# A nanobody against a Campylobacter C_GCAxxG_C_C family protein

The target, a Campylobacter C_GCAxxG_C_C family protein or one domain of it: MTEEEARTAFGCGQNCTQIVLNQICGDCLSTEMIKNISTCFEGGMYCGKTCGAVVGAYMAIGLKCKNAKDLKAKFDKKFINEFKSLECKDILGYDLSKKDELKEIINQNLFSKICPKAVKFAVDFLDNQN

The starting nanobody, numbered sequentially rather than by an antibody scheme: QVQLQESGGGLVQAGGSLRLSCTVSGRTVGDGVMGWFRQAAGKGREFVAAMSWGGDDTYHTDSVKGRFTISKDSAKNTMYLQMNSLKPEDTAVYYCAHGDSGYFYATVSGYKNWGQGTQVTVSS

A model of the two together, with the target as the first chain:
Amino acid sequence: MTEEEARTAFGCGQNCTQIVLNQICGDCLSTEMIKNISTCFEGGMYCGKTCGAVVGAYMAIGLKCKNAKDLKAKFDKKFINEFKSLECKDILGYDLSKKDELKEIINQNLFSKICPKAVKFAVDFLDNQN
Amino acid sequence: QVQLQESGGGLVQAGGSLRLSCTVSGRTVGDGVMGWFRQAAGKGREFVAAMSWGGDDTYHTDSVKGRFTISKDSAKNTMYLQMNSLKPEDTAVYYCAHGDSGYFYATVSGYKNWGQGTQVTVSS
């Protein structure tokens, strides 16, 4: 998955958790199930907490891997090395739960500039672990 | 429930201007969010501008800042996008959208109702 393909999926109304699950778990979960279980994780659970791409990765790891805890630990280290945090607010540089900071995210178009990179990273990591 | 209709698109030369309109009909929107998105050929919809309907908050993406201005006429239930200093890169289908009050003014997933779109073509 390319960064631009991830951006296109956001532009079709998918969230970051949904995109990761569609790419990795689309062969074993229905599109409707993926949409339903991913809904509440956008925007770091609407409060700038854990990135939705990270949540999607955890679900995929749990669903498809026997050594899920070990793979989760490896994912966390690599993701944090790249993005400096697992949390949406730290990855974006602003806390979306605060009105003034949300305004900065929107006016700088940070969802579109940054979130596709996090989704691509999570998908690439999981594709390399097959 | 909420129905949206865009108008005002067309062909314009670079440096020109267009004003898009989005007429809202059906049930009264109240305290919702309204947004403009655009879709270039082969791409997903991208955020352009948004506003709160019951308040005075407006938002513009950085690539249109200073060139595009979102506004509303509440008496006519109409949202506008004034587009000045148009560039060929602004060529796209422009959509208006409506969503419930929330955080996600700038994401497609934050919007529930969409117009059919109006084509804007900027020739070099």

The site is mostly helical. The target's Lys99, Lys103, Ile106, Asn107 and Lys113 meet the nanobody's CDR2 and framework. CDR3 also touches the target's Ile106, along with Gly11, Gly13, Glu42, Gly43, Tyr46 and Phe111.

Every structure and binding verdict here comes from computation rather than experiment. Each round makes substitutions in the nanobody and compares the result with the reference, the best design so far.

## CDR2 and CDR3

Round 1 changes Asp57 to Leu and Ala106 to Val. The aspartate forms a salt bridge with the target's Lys99, and the alanine rests on its Ile106. The predicted outcome is a greatly destabilized complex. No reliable binding arrangement emerges; lost charge pairing or crowding by valine could be responsible.

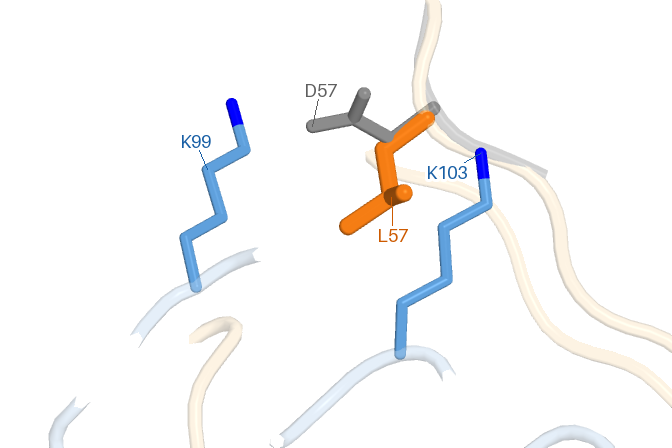
Asp57 to Leu, overlaid on the reference pose near Lys99 and Lys103, with the old side chain gray, the new orange and target residues blue. Here and below, any dashes link polar atoms that lie close in one sampled model; the text counts only contacts that most of the models share.

Round 2 changes Tyr59 to Phe and Ser109 to Tyr. Tyr59 lies against the target's Lys103 and Ile106, while Ser109 hydrogen-bonds to its Glu42. Introduce both and you get a steep decline in predicted binding. The nanobody cannot be placed with confidence. Tyrosine may be too large for serine's place, but either substitution could be at fault.

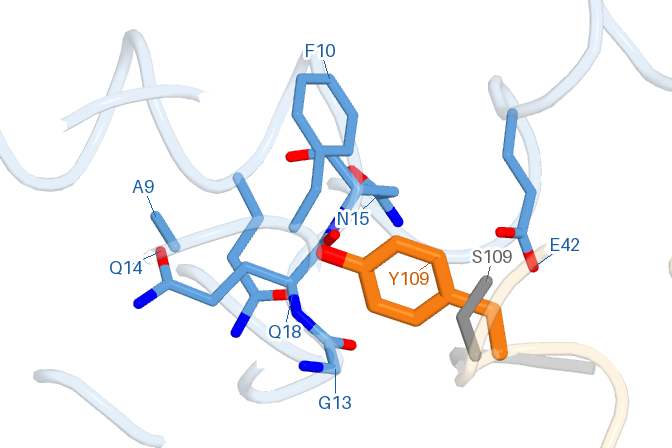
Ser109 to Tyr, overlaid on the reference pose near the target's Gly13 and Glu42.

## CDR3 and the target's aromatic residues

Round 3 changes Thr107, which touches the target's Phe111, to Arg. The way I see it, this is a gain for predicted binding, and it becomes the reference. Arginine keeps that contact and also reaches the target's Phe10. Its long chain and flat, positive tip plausibly suit these aromatic rings.

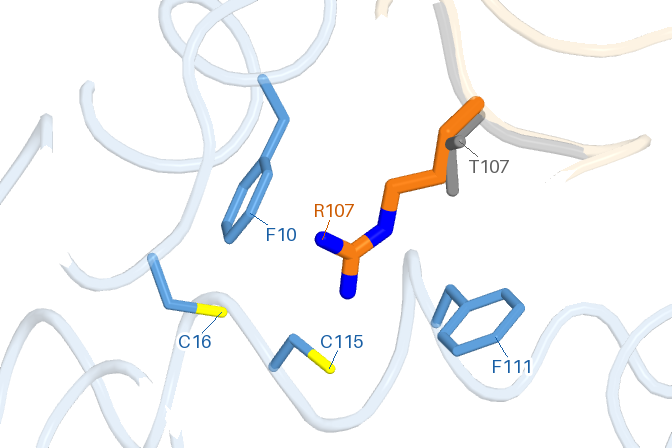
Thr107 to Arg, with the target's Phe10 and Phe111.

Round 4 changes Phe104 to Arg. The ring now sits against the target's Glu42, Gly43, Tyr46 and Phe111. The computed outcome is a much less stable complex, with no dependable pose. Although the target's Glu42 offers an opposite charge, this partly nonpolar patch may not accommodate a long, charged side chain.

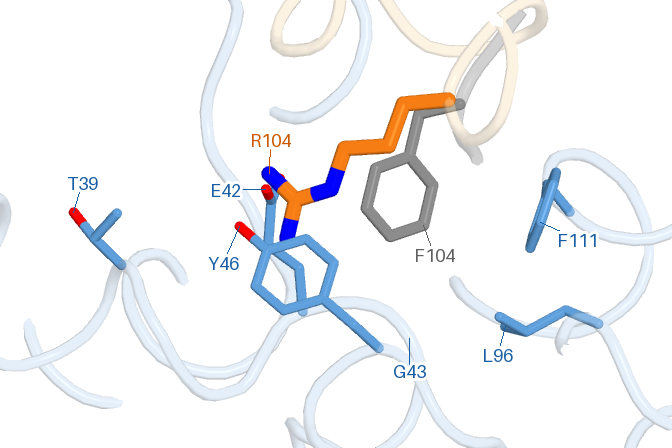
Phe104 to Arg, overlaid on the reference pose near the target's Glu42, Tyr46 and Phe111.

Round 5 changes the same Phe104, with the same contacts, to Asn. Introduce this and you get essentially no shift in predicted binding, so the reference stays. Asparagine hydrogen-bonds to the target's Glu42, perhaps offsetting the lost packing.

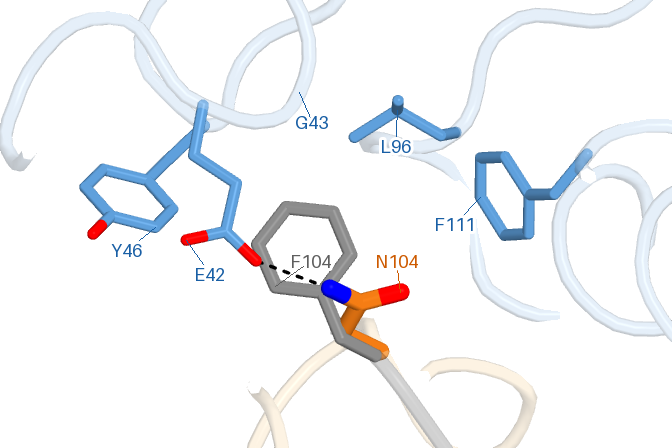
Phe104 to Asn, with the target's Glu42, Gly43 and Tyr46.

Round 6 changes Phe104 to Leu, again replacing that ring, and Val33 to Ala, in CDR1, where valine makes no lasting target contact. I read the pair as a gain for modelled binding, and both carry forward. Leucine touches the target's Glu42 and Tyr46, while alanine stays off the interface. A smaller nonpolar group may fit better, but an indirect effect of Ala33 cannot be excluded.

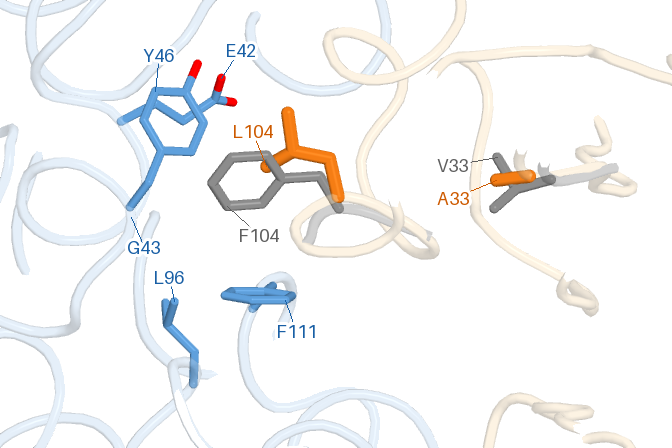
Phe104 to Leu, made with Val33 to Ala, near the target's Glu42 and Tyr46.

Round 7 changes Arg107, which spans the target's Phe10 and Phe111, to Tyr. The predicted outcome is a less stable complex. Tyrosine retains only the Phe111 contact, suggesting that it cannot match arginine's flexible reach.

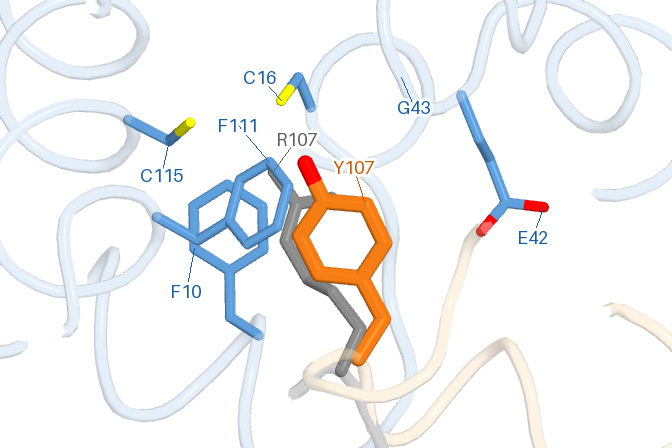
Arg107 to Tyr, with the target's Phe10 and Phe111.

## Across the three binding loops

Round 8 changes Asp57 to Asn and Thr58 to Pro. Asp57 pairs with the target's Lys99, and Thr58 only grazes its Lys103. Introduce these and predicted binding falls sharply, leaving the nanobody's placement uncertain. Asparagine removes the charge and proline constrains the backbone; either could matter.

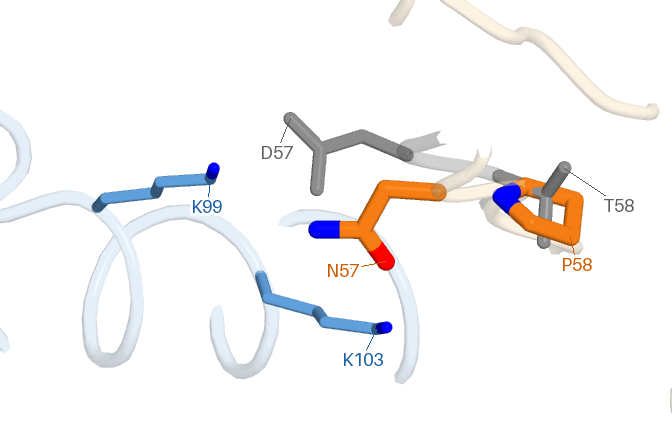
Asp57 to Asn and Thr58 to Pro, overlaid on the reference pose near the target's Lys99 and Lys103.

Round 9 changes Leu104, nestled against the target's Glu42 and Tyr46, to Gly. As I see it, this is a loss for computed binding. Glycine holds no steady contact, and the nanobody's Arg107 loses the target's Phe10. Removing the side chain probably leaves a gap and loosens the loop.

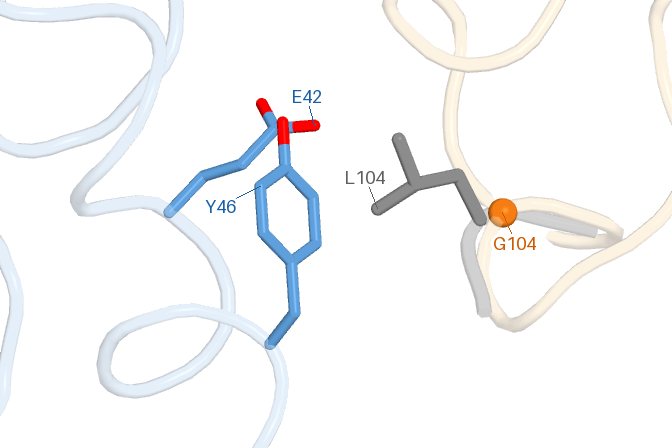
Leu104 to Gly, with the target's Glu42 and Tyr46.

Round 10 changes Thr28, a CDR1 residue without persistent target contact, to Ser. The predicted outcome leaves the complex about as stable as before, and the reference keeps threonine. Serine makes no steady contact either, which likely explains the indifference.

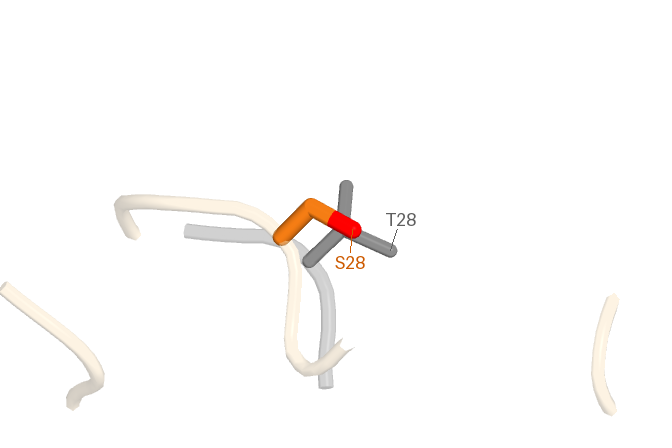
Thr28 to Ser, with no target residue near enough to draw.

Round 11 changes Leu104 to Asp and Arg107 to Lys. Leucine touches the target's Glu42 and Tyr46, and arginine its Phe10 and Phe111. Introduce both and you get a large decline in expected binding. Aspartate puts negative charge beside Glu42, and lysine touches only Phe111. Repulsion and lost packing may both contribute.

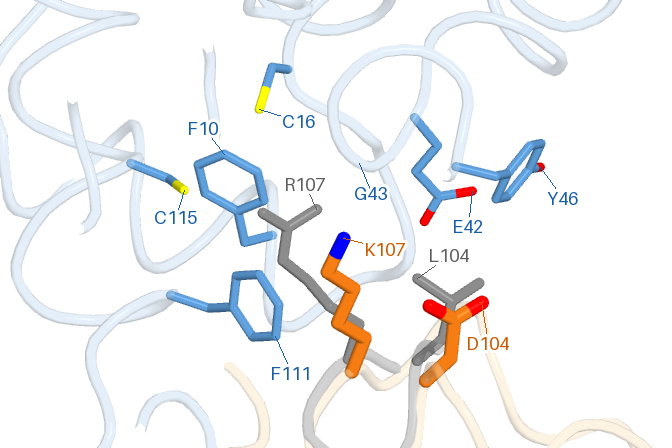
Leu104 to Asp and Arg107 to Lys, with the target's Glu42, Phe10 and Phe111.

Round 12 changes Tyr59, lying on the target's Lys103 and Ile106, to Gly. To my eye, this is a major loss for predicted binding. Glycine merely brushes the target's Ile106 and Asn107. The nanobody's Asp62 loses its backbone hydrogen bond to Asn107, and its Leu104 leaves Tyr46, although its Arg107 gains the target's Cys115. The ring apparently helps seat the whole interface.

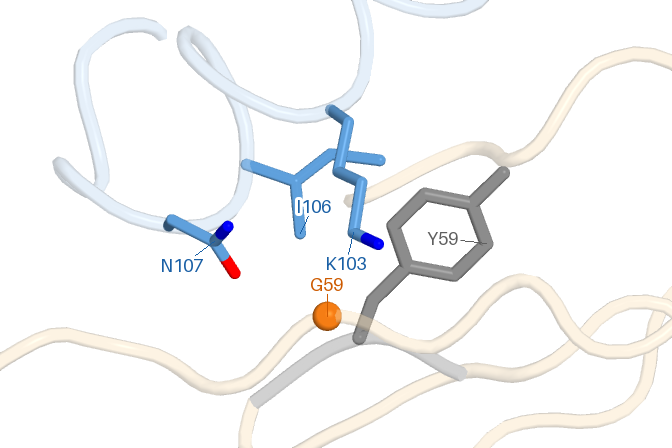
Tyr59 to Gly, with the target's Lys103, Ile106 and Asn107.

Round 13 changes Val108 to Thr and Ser109 to Tyr. Valine fits against the target's Gly11 and Gly13, and serine hydrogen-bonds to its Glu42. The modelled outcome is a strongly destabilized complex without a trustworthy pose. Round 2 shares Tyr109, which makes crowding a suspect, but neither round isolates it.

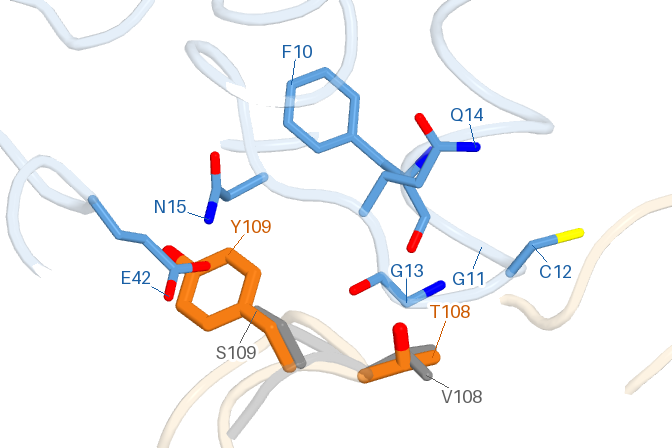
Val108 to Thr and Ser109 to Tyr, overlaid on the reference pose near the target's Gly11, Gly13 and Glu42.

Round 14 changes CDR3's Gly102, in faint contact with the target's Leu102, to Val. Introduce this and you get an improvement in predicted binding, making it the new reference. Valine has no steady target contact, so its contacts do not explain the gain. It may restrict the loop to a useful shape.

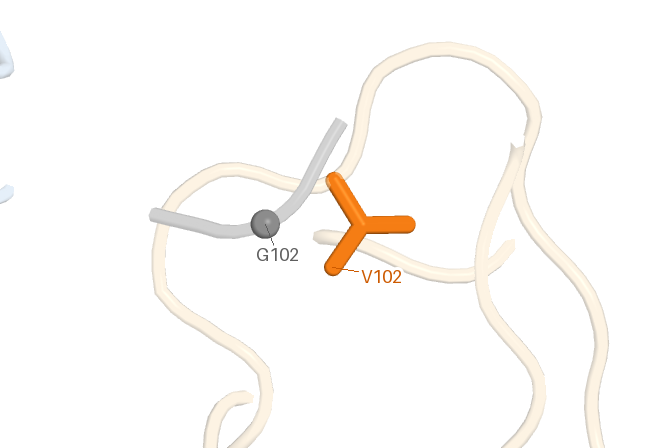
Gly102 to Val, with no target residue near enough to draw.

Round 15 changes Arg107, still against the target's Phe10 and Phe111, to Phe. I see a large loss for computed binding. Phenylalanine touches both rings, but the interface shifts. The nanobody's His60 loses its hydrogen bond to the target's Asn107, and its Leu104 loses Leu96 and Phe111. New contacts from the nanobody's Asp57, Thr61 and Ala106 apparently cannot compensate. Arginine's charge or flexibility may matter beyond simply touching the rings.

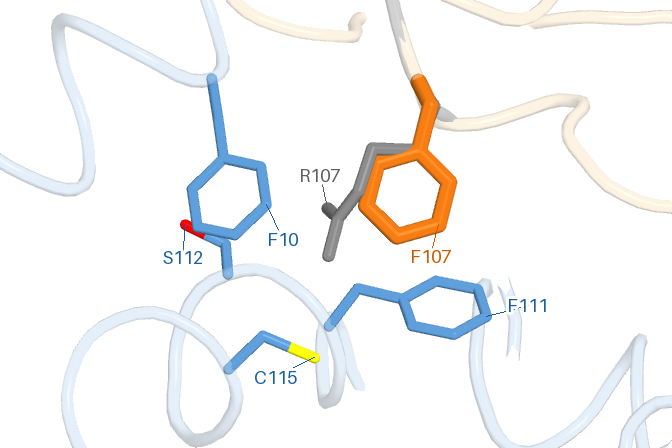
Arg107 to Phe, with the target's Phe10 and Phe111.

Round 16 changes Asp57 to Ser and Leu104 to Glu. Aspartate bridges to the target's Lys99, and leucine now touches its Glu42, Gly43, Leu96 and Phe111. The predicted outcome is a far less stable complex, with no convincing pose. Losing the salt bridge and placing an acid near Glu42 are both plausible causes.

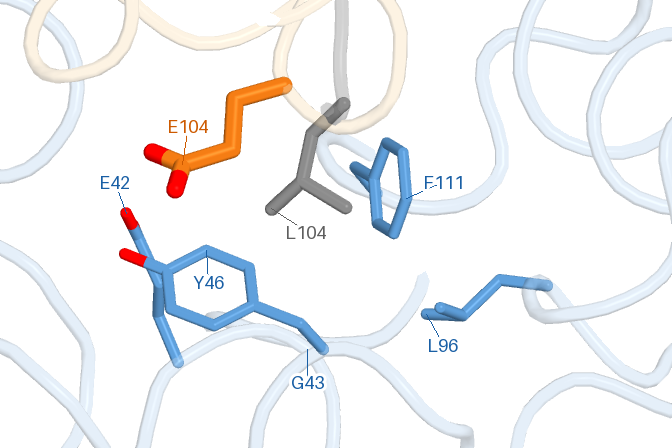
Leu104 to Glu, overlaid on the reference pose near the target's Glu42, Leu96 and Phe111.

## The whole interface

The best design comes from round 14 and carries Val33 to Ala, Gly102 to Val, Phe104 to Leu and Thr107 to Arg. Its interface is confidently modelled, and its predicted binding is far better than at the start.

Its sequence: QVQLQESGGGLVQAGGSLRLSCTVSGRTVGDGAMGWFRQAAGKGREFVAAMSWGGDDTYHTDSVKGRFTISKDSAKNTMYLQMNSLKPEDTAVYYCAHGDSVYLYARVSGYKNWGQGTQVTVSS

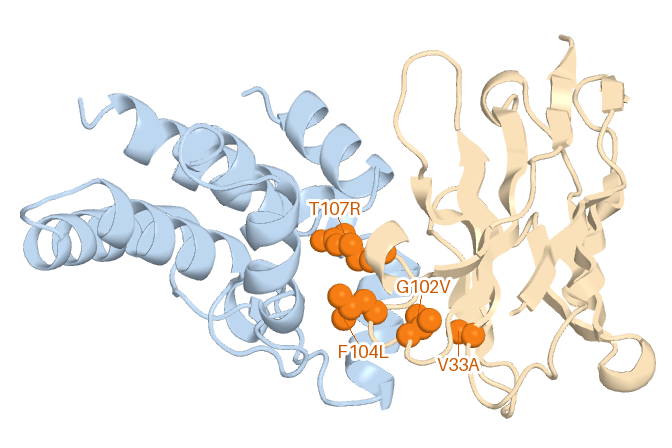
The final complex, with the target pale blue, the nanobody pale orange and substituted side chains as orange spheres.

In CDR3, the predictions favor arginine at 107, against the target's Phe10 and Phe111, over threonine or an aromatic ring. Position 104 appears to want an uncharged side chain: leucine serves in the best design, and asparagine matches phenylalanine. Avoid glycine or arginine there, and probably acids, though those are tested only alongside other substitutions. Valine is preferred to glycine at 102, seemingly for indirect reasons.

In CDR2, the predictions favor keeping Tyr59 over the target's Lys103 and Ile106. The nanobody's Phe47, Tyr105 and Ala106 also cover that isoleucine, while its Arg45, His60 and Asp62 supply framework hydrogen bonds. With less certainty, since their replacements all come in pairs, the predictions favor acidic Asp57 opposite the target's Lys99, and compact Ala106, Val108 and Ser109 where CDR3 lies close to the target.